Substitutions in an antibody Fv directed at a DUF1883 domain-containing protein

The target was a DUF1883 domain-containing protein: MARPNFRYTHYDLKELRAGTTLEISLSSVNNVRLMTGANFQRFTELLDFKYLGGVAKKSPIRIAVPETMHWHLIIDAEGHSGLAESSVKMLPAQPQATLTRKAS

The starting Fv, numbered sequentially along each chain, was: VH: QVQLQQSGPRLVRPSQTLSLTCAISGDSITSSSSAWSWIRQSPSRGLEWLGRTLYLKSWYNKYAVSVESRITVNPDTSRNQFTLQLNSVTPEDTALYYCARETGGVDEPLTFAYWGQGTLVTVSS VL: QSALTQPASVSGSPGQSITISCTGTSSDIGGNFYVHWYQQHPDKAPKVLLYEDSKRASGVSSRFSGSKSGNTASLTISGLQAEDQADYHCQSYASSGNYVFGGGTKLTVL

In silico complex, binder last:
């Protein structure tokens, strides 16, 4: 059964290493939700669930993976006019976090 | 202290409808954190999840593909209980039937942690 | 919808270690969801033994351990004791949206 009140696209990202950056491209404003396997099951079962991300108002956006584990990405239309076309690119751990460590 | 108490007939004739009731105490059937399932057990098939109901602003049901054409799970908020209806039964539906609560906080595992006492239902002429 | 495959029975002597396998597919055990294990004594409902592949439920002895690799989950009981004689069930969640159980394993302690 789909989630009531909105449509979604599911990306099964498999295991990702901590620090991997997801670059997500969207054709319109949608929600971007990155979640663990347990929370993806909760999502599909219509239970309450936890996720990282939120409303994506621009494209592309980037989300850093916080832990090495199996991840799921949901792009959904809740509160928006329709489901965006989307794509996801995985980038290796990005040096921008490294650059902030040299704060002057 | 969640407790699940089952009731219903133990003998059903082929082609009739099997009906069982599960009464809930210590939790609400409308809890946003829980789902309420029927699971059966037989020697030939082991444990078999049949279906569930849950409340998220309204009632949503999901059924196992193997029984989806014959099963209904009905919540009753006024009595804090839910029922199993399985139509057109055959001897293959003879089993020990359990109701169960799928546990439910975002920080809790999705396991069947609370079970009813079980009802052995025999389908025979 | 695939059922999970468990051996029908396993036996062992007190003090030995035994392992119960649970094999599924990439759509369930090999996919994105955890495996849980239930212990069931005669005339009792199942109770959670292990959850999320390897975590022990409250009060469960460290003699019980779990692992998962590919499409197979394993329950290992070390230092086998008489009270371990029971049925053991694995359970997963399939990408189709169904909860799936193994056929169950009867453990006999000789």

All structures and binding outcomes described here were computed rather than measured.

The first trial combined VH p.Ser33Arg and VH p.Asp107Lys, giving a variant expected to bind far more tightly than the starting design. VH Arg33 packed against target Leu47, whereas the serine had made no lasting contact. VH Lys107 gave up the aspartate's salt bridge to target Lys50 and found no new partner. Neither substitution could be credited alone, and both were carried forward in the current lead.

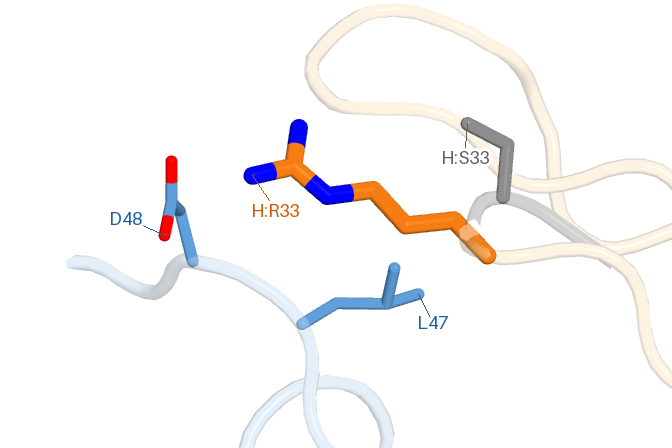
VH p.Ser33Arg near target Leu47 and Asp48, with the old side chain gray, the new one orange and target residues blue. The close-ups each come from a single predicted structure, whose polar contacts are dashed; the text follows the consensus of the predictions, so the two can differ.

VH p.Glu102Arg, compared with the current lead, was predicted to enhance affinity. This CDR-H3 glutamate had placed a negative charge near target Glu45, while arginine lay against Glu45 and formed a salt bridge. Turning repulsion into attraction probably explained the gain, and the substitution was kept.

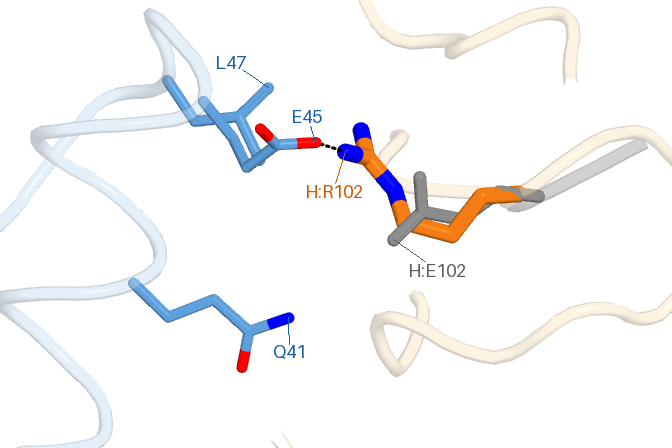
VH p.Glu102Arg with target Gln41, Glu45 and Leu47.

With VL p.Gly31Arg and VL p.Tyr34Phe in place, modelled binding was about as good as the current lead's. VL Arg31 exchanged the glycine's backbone hydrogen bond to target His72 for bonds to the backbone of target Thr68 and His70, plus packing against Met69. VL Phe34 still rested on target Ala38, a contact that needed no hydroxyl. Gains and losses along CDR-L1 may have cancelled, and neither substitution was kept.

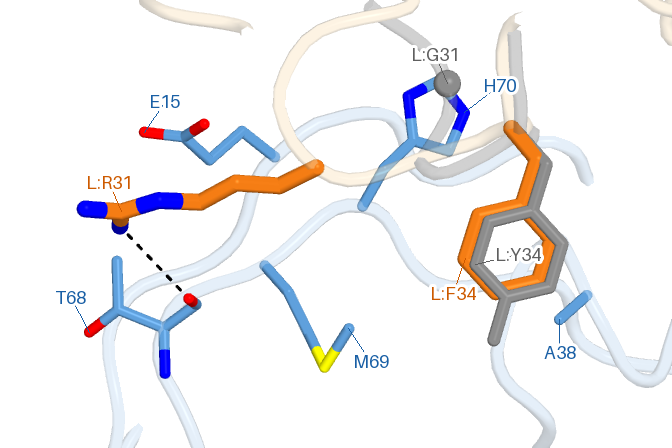
VL p.Gly31Arg and VL p.Tyr34Phe with target Glu15, Ala38, Thr68, Met69 and His70.

Computationally, the binder carrying VL p.Gly31Leu and VL p.Asn32Tyr bound far less favorably than the current lead. VL Leu31 made no stable contact. VL Tyr32 leaned on target His70 but lacked the asparagine's packing against target Gly37 and its hydrogen bonds to the Ala38 and His70 backbone. VL Ser26 and Gly30 also lost hydrogen bonds, suggesting that the bulkier pair disturbed a closely fitted loop. Both were discarded.

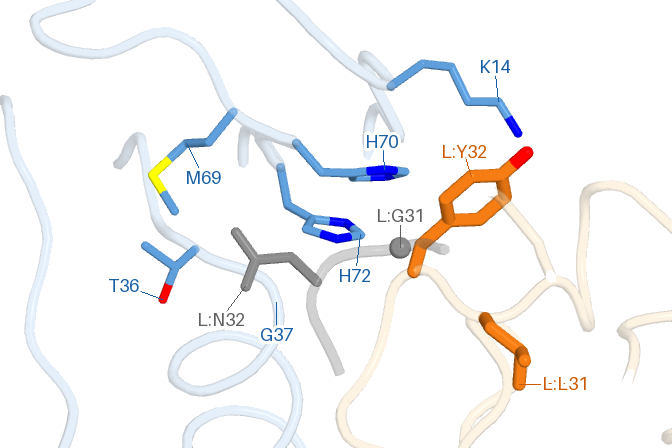
VL p.Gly31Leu and VL p.Asn32Tyr with target Lys14, Thr36, Gly37, Met69, His70 and His72.

The predicted outcome of VL p.Phe33Trp with VL p.Ser95His was a large loss of binding. VL Trp33 kept the phenylalanine's contacts with target Gly37, Phe40 and His72 and also reached Gln41, while VL His95 lost the serine's hydrogen bond to target Asp12. The contacts did not clearly account for so large a drop, and the pair was not adopted.

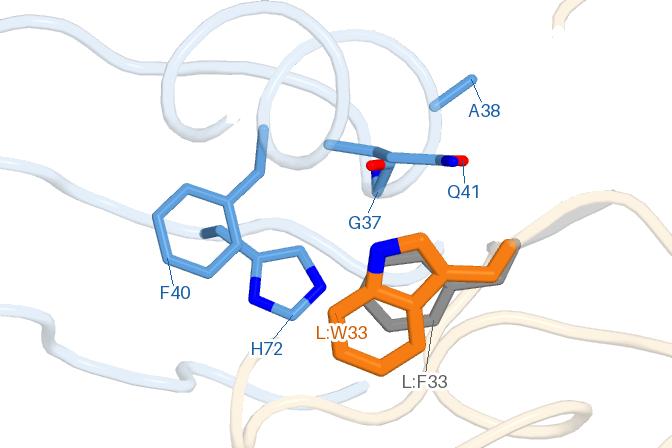
VL p.Phe33Trp with target Gly37, Ala38, Phe40, Gln41 and His72.

VH p.Arg102Lys with VL p.Phe33Ala seemed to diminish predicted affinity greatly. VH Lys102 preserved the salt bridge to target Glu45 but not the packing, and VL Ala33 lost all the contacts of the aromatic ring. The Fv shifted, gaining CDR-H3 backbone bonds to target Arg42 and Asp48 but losing the salt bridges from VH Arg52 and Lys62 to target Glu45. Removing the ring may have freed an anchor, although the lysine could have contributed. Both were dropped.

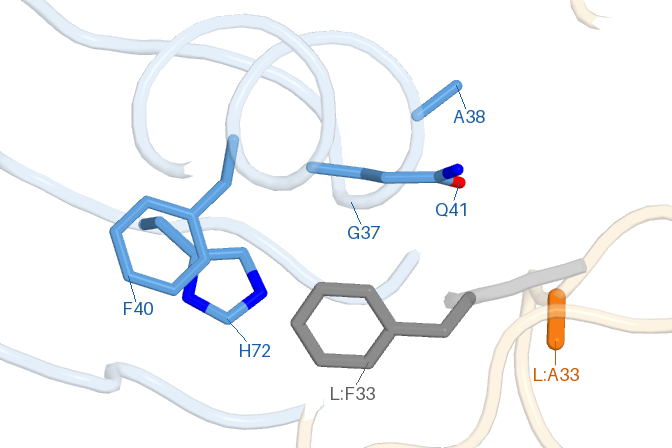
VL p.Phe33Ala with target Gly37, Ala38, Phe40, Gln41 and His72.

The variant with VL p.Phe33Val and VL p.Tyr99Gln was expected to bind less tightly than the current lead. VL Val33 reached target Gly37 but no longer Phe40 or His72. VL Tyr99 had hydrogen-bonded to target Gln41 and Glu45 and packed against the latter, whereas glutamine only grazed Gln41. Both replacements were probably too small to stand in for the rings, and neither was retained.

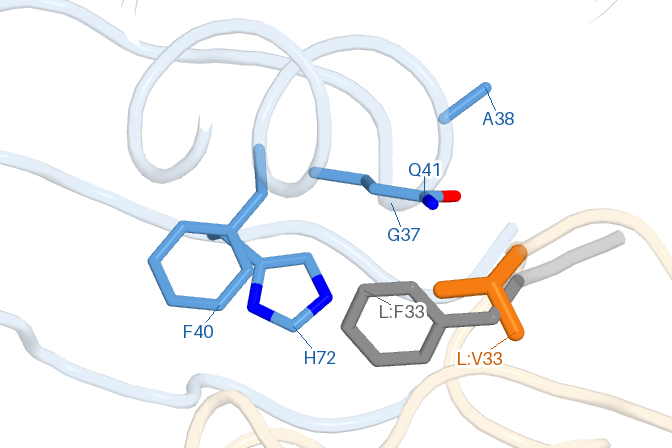
VL p.Phe33Val with target Gly37, Ala38, Phe40, Gln41 and His72.

VH p.Leu110Pro with VL p.Ser95Lys was predicted to roughly preserve affinity. VH Pro110 kept the leucine's contact with target Gln41 but lost Leu47, as did VH Arg33. VL Lys95 replaced a hydrogen bond to target Asp12 with a salt bridge and lay against target His10. The new charge pair may have offset the lost hydrophobic packing. The current lead was unchanged.

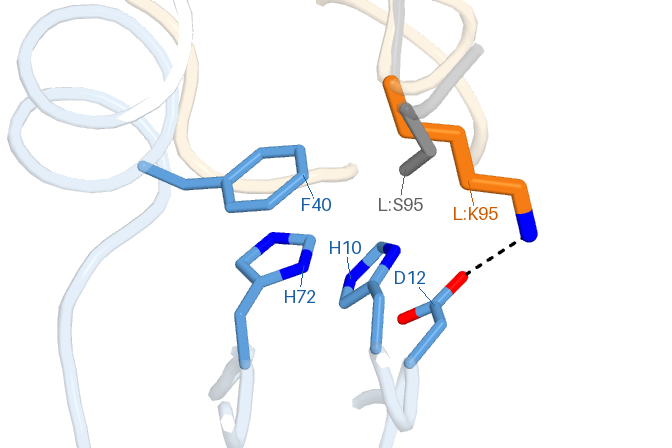
VL p.Ser95Lys with target His10, Asp12, Phe40 and His72.

With VL p.Gly31Ser alone in place, the target was engaged far worse in the model. Serine kept the backbone bond to target His72, added a hydrogen bond to target Asp12 and touched His70, so the contacts did not explain the loss. Glycine was retained.

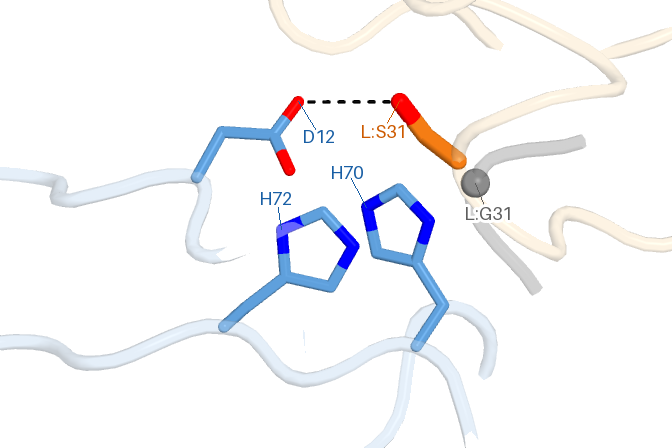
VL p.Gly31Ser with target Asp12, His70 and His72.

Computationally, the binder carrying VH p.Tyr60Leu and VL p.Ser95Thr bound comparably to the current lead. VH Leu60 stayed against target Leu46 but lost the tyrosine's contact with Pro4. VL Thr95 traded the hydrogen bond to target Asp12 for packing against His10. The Pro4 and Asp12 contacts thus appeared dispensable in this combination, which was not carried forward.

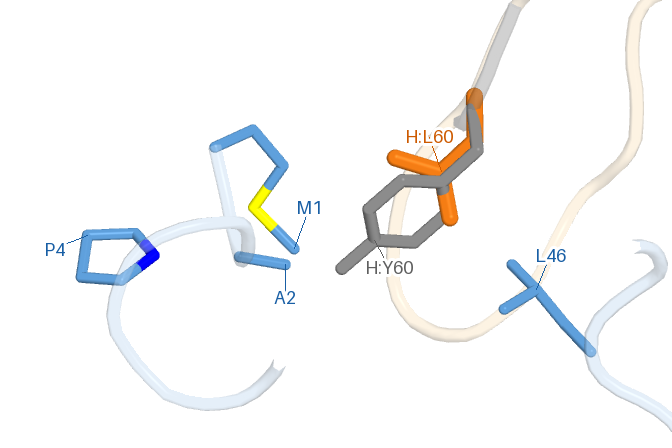
VH p.Tyr60Leu with target Met1, Ala2, Pro4 and Leu46.

The computed outcome of VH p.Arg33His with VL p.Gly31Gln was a loss of affinity. In the current lead, VH Arg33 formed a salt bridge with target Asp48, despite lying near the like charge of target Arg42. Histidine kept only the packing against target Leu47. VL Gln31 lost the backbone bond to target His72 and merely brushed Glu15, Thr68, Met69 and His70. Either substitution could have been responsible, and both were rejected.

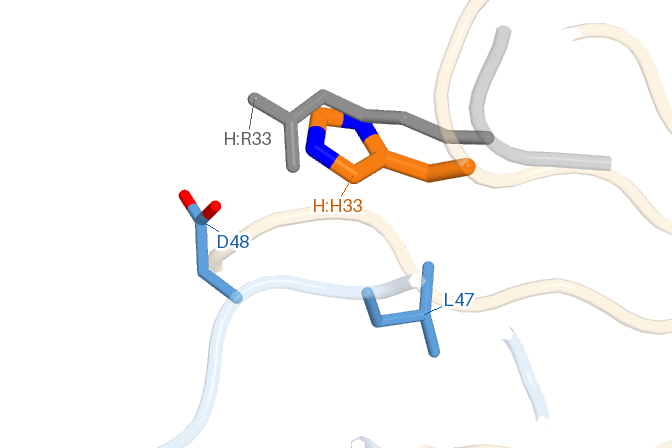
VH p.Arg33His with target Leu47 and Asp48.

VH p.Leu54Gly with VL p.Tyr99Arg seemed to reduce modelled affinity. Glycine removed the leucine's packing against target Glu45 and Leu46. VL Arg99 replaced the tyrosine's hydrogen bonds and packing with a salt bridge to target Glu45, but VH Lys62 lost its own bridge to that residue. The glutamate may already have had as many positive partners as it could use. The pair was set aside.

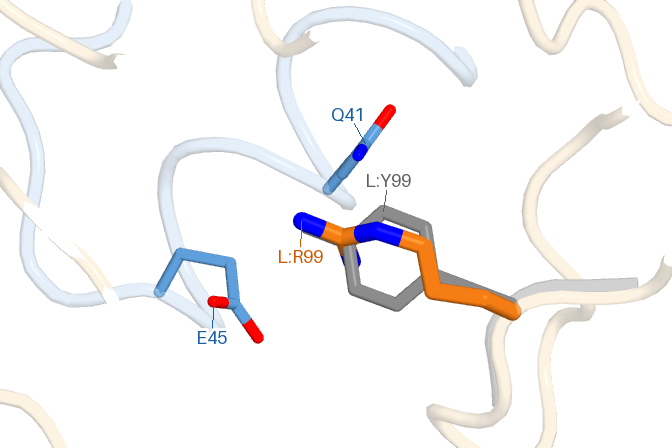
VL p.Tyr99Arg with target Gln41 and Glu45.

The VL p.Gly31Glu variant was expected to bind less tightly than the current lead. Glutamate packed against target Met69 but lost the backbone bond to His72 and brought a negative charge close to target Glu15. VL Phe33 also lost touch with target His72. Repulsion and a rearranged loop were plausible causes, and the substitution was not kept.

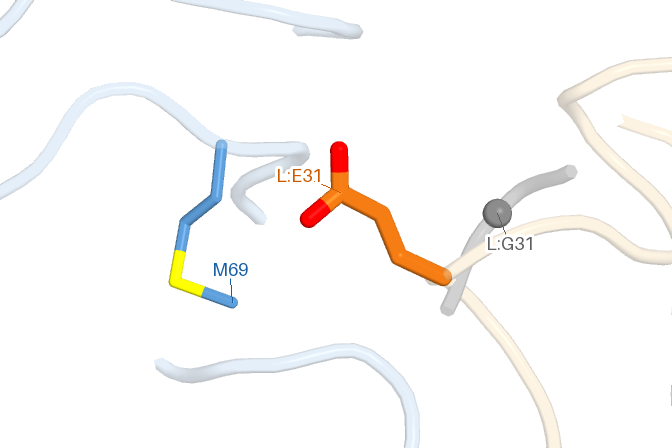
VL p.Gly31Glu with target Met69.

VL p.Phe33Asn, compared with the current lead, was predicted to reduce affinity. Asparagine touched target Gly37 but not Phe40 or His72, and the backbone bonds from VL Gly30 and Gly31 to target His70 and His72 disappeared. This single substitution suggested that the phenyl ring both covered an aromatic patch and helped seat CDR-L1. Phenylalanine was retained.

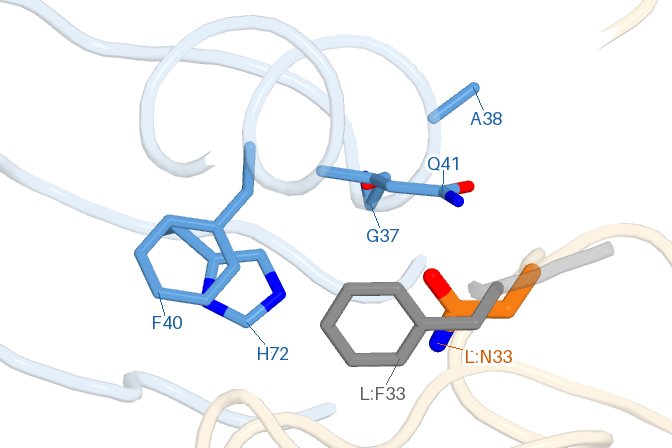
VL p.Phe33Asn with target Gly37, Ala38, Phe40, Gln41 and His72.

With VL p.Ser27Gln in place, predicted engagement was about the same as for the current lead. The serine had made no lasting contact, while glutamine hydrogen-bonded to target Asp12. However, VL Ser95 lost its bond to that aspartate and VL Ser26 its bond to target Lys14, apparently leaving no net gain. The substitution was not adopted.

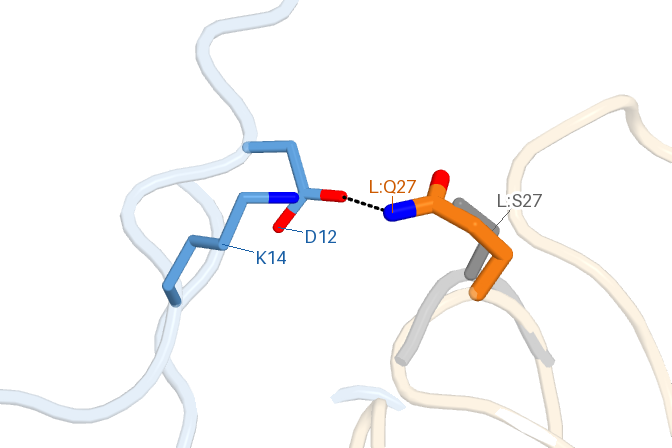
VL p.Ser27Gln with target Asp12 and Lys14.

The best design overall carried VH p.Ser33Arg, VH p.Glu102Arg and VH p.Asp107Lys, with VL unchanged. It was predicted to bind far better than the starting Fv, and its interface was modelled with confidence.

Its sequence was: VH: QVQLQQSGPRLVRPSQTLSLTCAISGDSITSSRSAWSWIRQSPSRGLEWLGRTLYLKSWYNKYAVSVESRITVNPDTSRNQFTLQLNSVTPEDTALYYCARRTGGVKEPLTFAYWGQGTLVTVSS VL: QSALTQPASVSGSPGQSITISCTGTSSDIGGNFYVHWYQQHPDKAPKVLLYEDSKRASGVSSRFSGSKSGNTASLTISGLQAEDQADYHCQSYASSGNYVFGGGTKLTVL

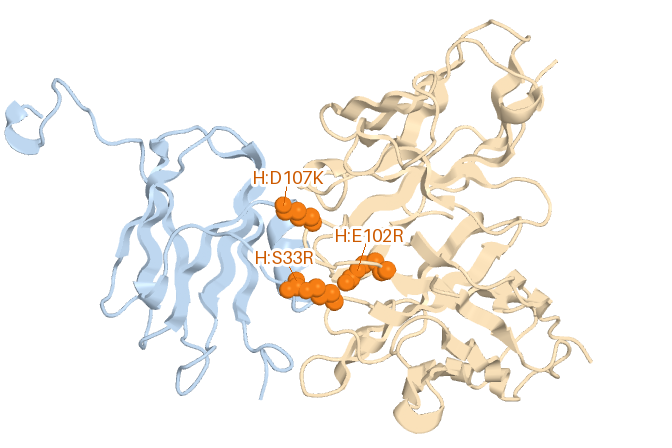
The whole final complex, with the target pale blue, the binder pale orange and side chains that differ from the start as orange spheres.

Overall, the predictions favored positive charge around target Glu45, supplied by VH Arg52, Lys62 and Arg102, with VL Tyr99 adding hydrogen bonds and packing. They also favored arginine at VH 33, beside target Leu47 and Asp48, although its benefit was never separated from that of VH Lys107. Hydrophobic side chains at VH 54, 60 and 110 covered target Leu46 and Leu47. VH 60 and 110 and VL 27, 34 and 95 tolerated some variation.

In CDR-L1, the predictions favored phenylalanine at VL 33 against target Gly37, Phe40 and His72, with VL Gly30, Gly31 and Asn32 hydrogen-bonding to target Ala38, His70 and His72. They disfavored acidic residues near target Glu45 or Glu15 and every tested variant that replaced VL Phe33 or Tyr99, though most carried a second substitution. Glycine was the safest choice at VL 31, where only arginine, paired with VL Phe34, matched it and added contacts did not ensure tighter predicted binding.